Mutating a nanobody against a bacterial DUF5615 family PIN-like protein

The surface our nanobody covers is a mostly helical patch near the start of a bacterial DUF5615 family PIN-like protein, where greasy side chains sit among charged and polar ones. Every structure we look at, and every gain, loss or tie, is a computed estimate rather than a measurement.

Here is the target: MNILLDMNISPEWVLWFRQAGFNCRHWSDVGMPSAKDADILSWALSNQYVVVTHDLDFGAILAATAAHAPSVIQIRMSRYLPEDAVAQRMNGYHHKYSDMLDKGALITIDETSHKVRMLPIHRQ

And here is the starting nanobody: QVQLQESGGGLVQPGGSLRLSCAASGRISSNNVMSWFRQAPGKEREFVATATSILGRTFYADSVQGRFTVSRDNAKNTVYLQMNSLKPEDTAVYYCAIDTIDYGGRLKTYWGQGTQVTVSS

Numbering runs sequentially along each chain, without an antibody scheme. All three binding loops take part. In CDR1, Asn31 rests on target Leu15 and Trp16 and hydrogen-bonds to Gln19. CDR2 gathers around that same glutamine. In CDR3, Asp99 forms a salt bridge with target Arg18, while Ile101 and Leu107 cover target Leu15. Each candidate carries mutations made to the working design, meaning the best nanobody so far.

1. We begin with Ser35→Asp in CDR1, and the modelled interface improves greatly. The serine has no lasting contact with the target, whereas the aspartate forms a salt bridge with target Arg18, and binder Val33 now lies against that arginine too. Its broad, positively charged tip can plausibly serve both Asp35 and Asp99 of the binder. We keep Asp35.

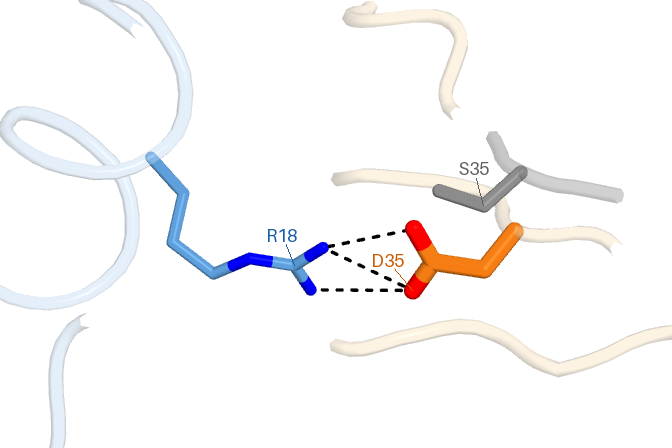
Ser35→Asp beside target Arg18, with the old side chain in gray, the new one in orange and the target in blue. The close-ups each come from a single predicted structure, whose polar contacts are dashed; the text follows the consensus of the predictions, so the two can differ.

2. Ser53→Pro in CDR2 is expected to hurt badly. The serine hydrogen-bonds to target Gln19; with proline, the nanobody cannot be placed reliably at all. Proline removes the hydroxyl and restricts the backbone, either of which might upset this loop. Ser53 stays.

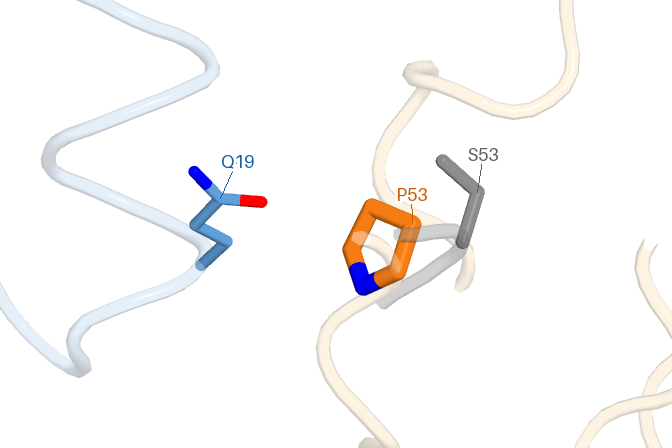
Ser53→Pro beside target Gln19.

3. With Asn31→Leu in CDR1, the prediction is essentially unchanged. The asparagine touches target Leu15 and hydrogen-bonds to Gln19, while leucine lies across Leu15, Trp16 and Gln19. Binder Ser53 also loses its bond to that glutamine. Wider packing may simply offset the lost hydrogen bonding, and we do not adopt it.

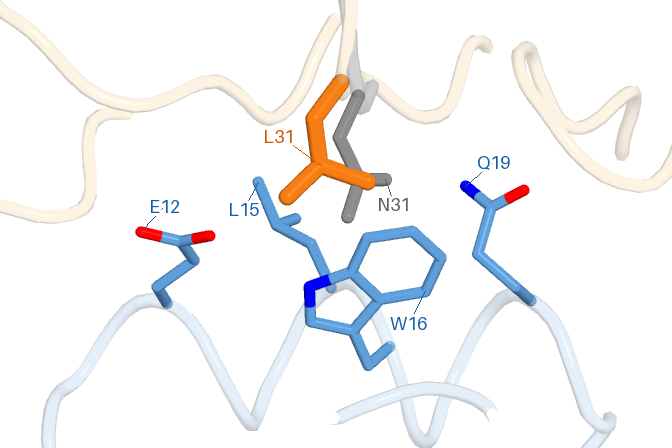
Asn31→Leu among target Glu12, Leu15, Trp16 and Gln19.

4. Next come Leu55→Gly in CDR2 and Leu107→Pro in CDR3, and the modelled interface deteriorates. Glycine gives up the leucine's packing and backbone hydrogen bond with target Gln19. Proline retains target Val14 and Leu15 and adds Pro11. Among other shifts, binder Arg57 trades its bond to target Ala20 for a salt bridge with Asp84. Uncovering Gln19 may be the cost, but we cannot separate the mutations, and keep neither.

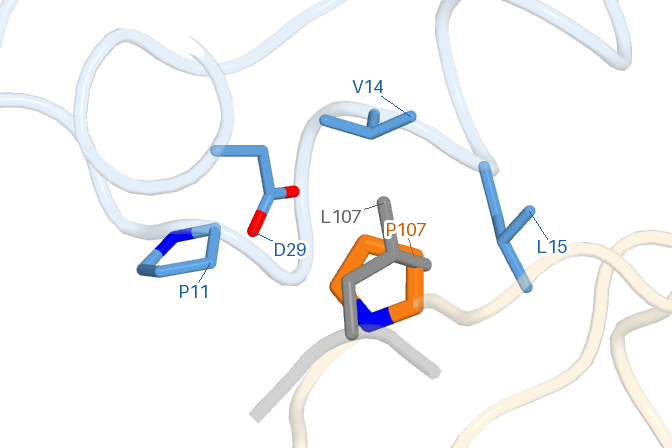
Leu107→Pro with target Pro11, Val14, Leu15 and Asp29.

5. Pairing Asn31→Leu with Leu55→Tyr leaves the nanobody about as likely to bind, by the model. Leu31 spreads over target Glu12, Leu15, Trp16 and Gln19. Tyr55 still touches target Gln19, but the hydrogen bonds to it from binder positions 31, 53 and 55 disappear. This again looks like an even trade, and the working design stands.

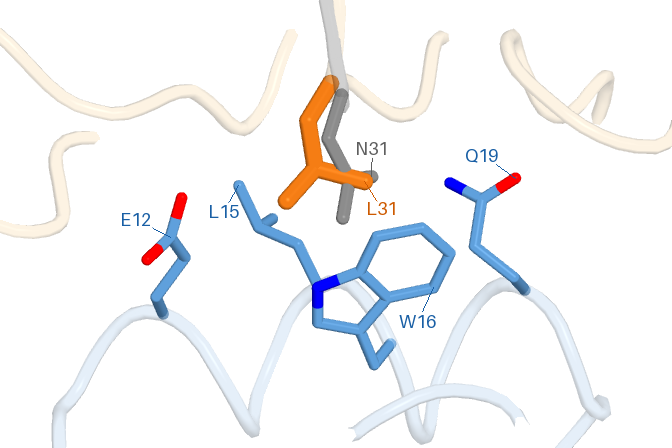
Asn31→Leu facing target Glu12, Leu15, Trp16 and Gln19.

6. Now we combine Asn31→Leu, Leu55→Tyr and Arg57→Asn, which together are expected to help. In CDR2, Arg57 bonds to the backbone of target Ala20; Asn57 bonds to that of Gln19 instead. Tyr55 now lies against target Trp16, Gln19, Ala20 and Asp84, keeping the backbone bond to Gln19 and bonding to the Asp84 backbone. Leu31 packs as in candidate 5. Only Asn57 distinguishes the two candidates, so it makes the difference in this setting, perhaps by leaving the ring room to settle. All three mutations go forward.

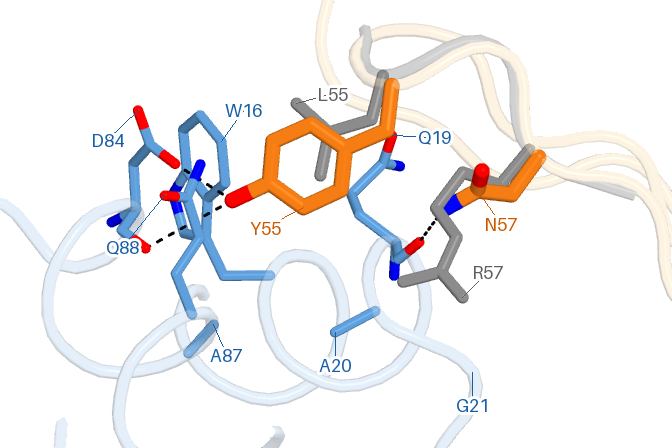
Leu55→Tyr and Arg57→Asn near target Trp16, Gln19, Ala20 and Asp84.

7. Ile54→Pro in CDR2 makes binding less likely, by the model. Isoleucine rests on target Trp16 and Gln19 and bonds to the latter through its backbone. Proline only grazes Gln19, and binder Tyr55 loses its own backbone bond there. Proline's missing amide hydrogen is a plausible cause. We retain isoleucine.

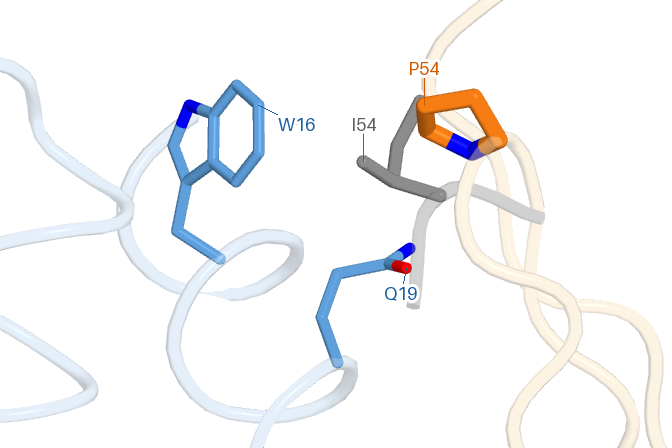
Ile54→Pro beside target Trp16 and Gln19.

8. With Ile54→Leu and Phe59→Tyr, both in CDR2, the modelled interface gets worse. Leucine preserves the isoleucine's contacts, and tyrosine stays on target Gly21 while adding bonds to the backbone of Gln19 and Gly21. However, binder Ser53 and Tyr55 lose their backbone bonds to target Gln19, and Tyr55 leaves target Trp16. The new bonds apparently fail to repay that disturbance, so we discard the pair.

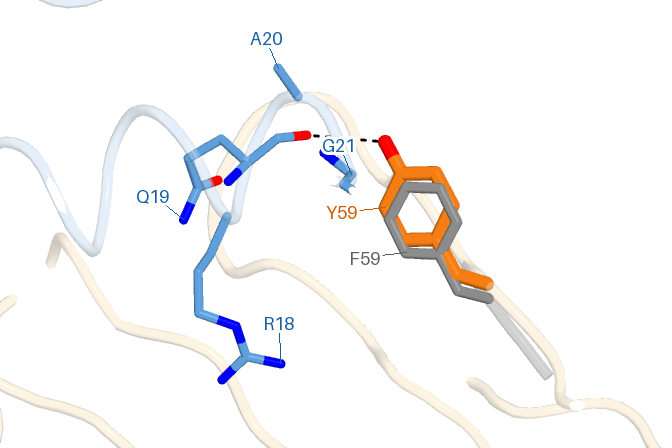
Phe59→Tyr with target Arg18, Gln19, Ala20 and Gly21.

9. Leu31→Pro, Thr52→Met and Phe59→Ala give a candidate far less likely to bind, by the model. Beforehand, Leu31 covers the target helix, while in CDR2 Thr52 touches target Gln19 and Phe59 meets target Gly21. Afterwards, no dependable arrangement emerges. A constrained backbone, crowding or the lost ring could each contribute. None is kept.

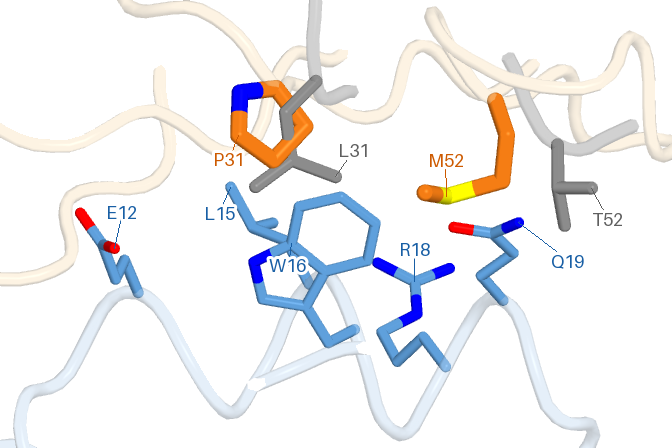
Leu31→Pro and Thr52→Met near target Leu15, Trp16, Arg18 and Gln19.

10. Take Leu31→Ala, Ile54→Val and, in CDR3, Thr100→Gly: the modelled interface deteriorates sharply. Alanine keeps target Trp16 and makes a backbone bond to Gln19, but no longer reaches Glu12 or Leu15. Valine matches the isoleucine's contacts, glycine loses a faint touch on target Leu15, and binder Tyr55 slips off target Trp16. Thinner packing or a floppier CDR3 may be responsible. We leave this set behind.

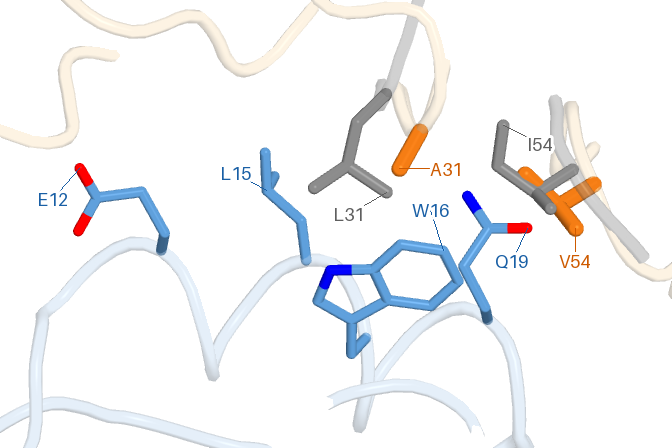
Leu31→Ala and Ile54→Val with target Glu12, Leu15, Trp16 and Gln19.

11. Tyr55→Leu, with Asp99→Glu and Ile101→Leu in CDR3, is expected to make little difference. Position 55 retreats to target Gln19 alone. Glu99 preserves the salt bridge to target Arg18 and also reaches Leu15, while Leu101 covers target Glu12 and Leu15 as isoleucine does. A gain in CDR3 could be masking a loss in CDR2. The working design is unchanged.

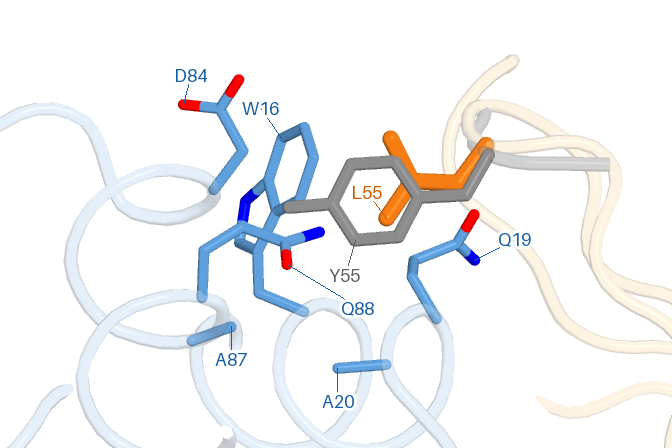
Tyr55→Leu near target Trp16, Gln19, Ala20 and Asp84.

12. After Val33→Thr in CDR1, binding is much less likely, by the model. Valine leans on target Arg18, but threonine merely brushes Leu15, Arg18 and Gln19, and the salt bridge from binder Asp35 vanishes. The two side chains are similar in size, suggesting that valine's nonpolar surface helps position the arginine. Val33 stays.

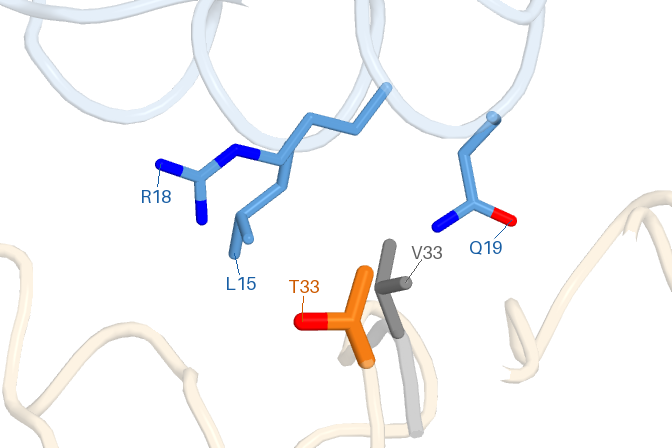
Val33→Thr beside target Leu15, Arg18 and Gln19.

13. The combination of Val33→Ile, Tyr55→Leu and Ile101→Leu is expected to hurt. Ile33 holds target Arg18 and adds Gln19, Leu55 gives up target Trp16, Ala20 and Asp84, and position 101 keeps its contacts. Candidate 11 has both leucines without a net penalty, so the bulkier Ile33 or the absence of Glu99 may matter here. We adopt nothing.

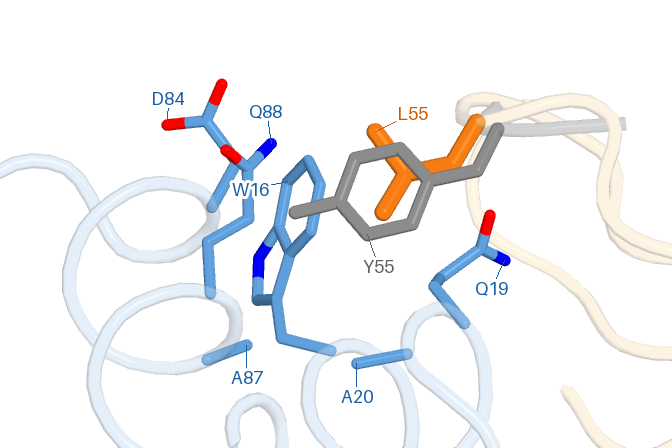
Tyr55→Leu with target Trp16, Gln19, Ala20, Asp84 and Gln88.

14. When we make Ile54→Val and Thr100→Met, the modelled interface improves. Valine keeps the packing on target Trp16 and Gln19 and the backbone bond to Gln19. Methionine, like threonine, only skims target Leu15. These contacts do not explain the gain, and neither mutation is tested alone. Both join the working design.

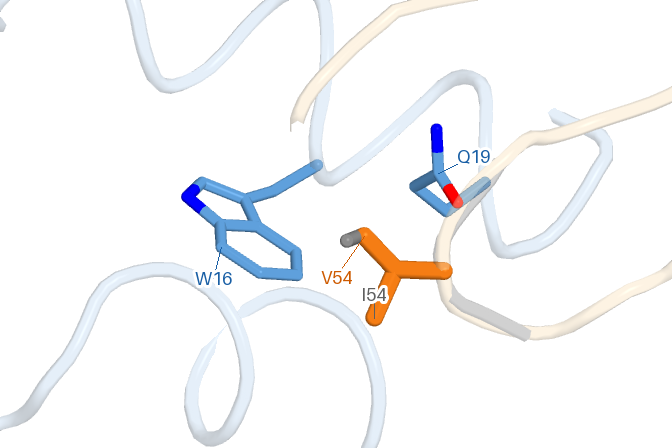
Ile54→Val beside target Trp16 and Gln19.

15. Val33→Glu with Tyr55→His is expected to hurt severely. In the working design, Val33 supports target Arg18, and Tyr55 spans target Trp16, Gln19, Ala20, Asp84 and Gln88. The candidate finds no convincing fit. Another acid near binder Asp35 and Asp99 may be unfavorable, and histidine offers a smaller, more polar ring. Both are dropped.

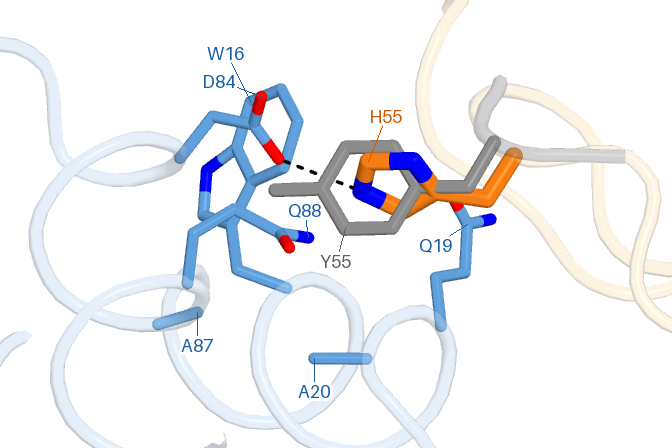
Tyr55→His near target Trp16, Gln19, Ala20, Asp84 and Gln88.

16. With Leu31→Tyr, Thr52→Tyr and Val54→Met, the modelled interface deteriorates drastically. The original residues all press against target Gln19, and their replacements leave the nanobody's position uncertain. Each is larger, so crowding is a reasonable guess, though we cannot single one out. The working design stands.

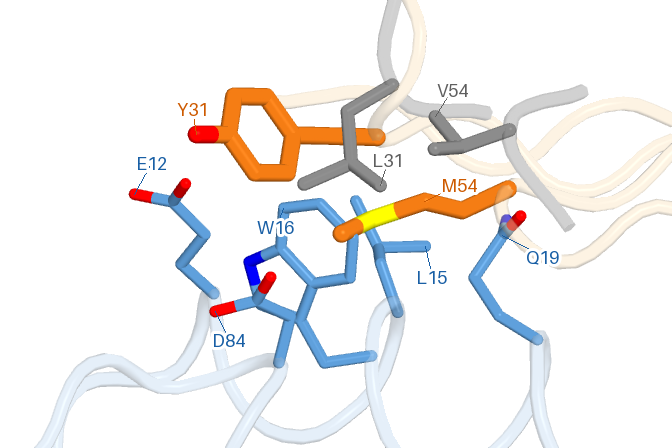
Leu31→Tyr and Val54→Met, laid onto the working design's pose, near target Leu15, Trp16, Gln19 and Asp84.

The best design overall is therefore candidate 14: QVQLQESGGGLVQPGGSLRLSCAASGRISSLNVMDWFRQAPGKEREFVATATSVYGNTFYADSVQGRFTVSRDNAKNTVYLQMNSLKPEDTAVYYCAIDMIDYGGRLKTYWGQGTQVTVSS

It carries Asn31→Leu, Ser35→Asp, Ile54→Val, Leu55→Tyr, Arg57→Asn and Thr100→Met. By the model, it is far more likely to bind than the starting nanobody, although confidence in its predicted interface is moderate.

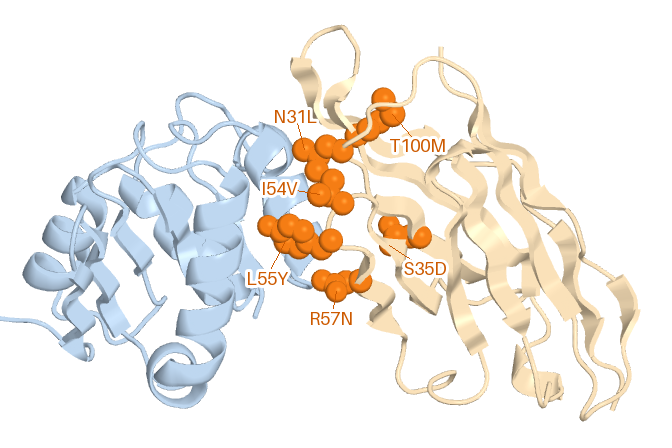
The final complex, with the target in pale blue, the binder in pale orange and the mutated side chains as orange spheres.

So what does this target want from a binder? Around target Arg18, the predictions favor acidic side chains at binder positions 35 and 99, with a nonpolar valine at 33. Over target Leu15 and its neighbors, they favor aliphatic side chains at binder positions 31, 101 and 107.

Around target Gln19, they favor a close-fitting CDR2 that preserves its backbone hydrogen bonds. That means a compact branched residue at 54, and tyrosine at 55 reaching toward target Asp84, accompanied by the short asparagine at 57. Binder Val54 and Met100 are supported only as a pair.

The predictions argue against proline at binder positions 53 and 54 and a polar residue at 33. More tentatively, since those mutations come in groups, they also disfavor enlarging several side chains around target Gln19 at once, or trimming the residues that cover the helix to alanine or glycine.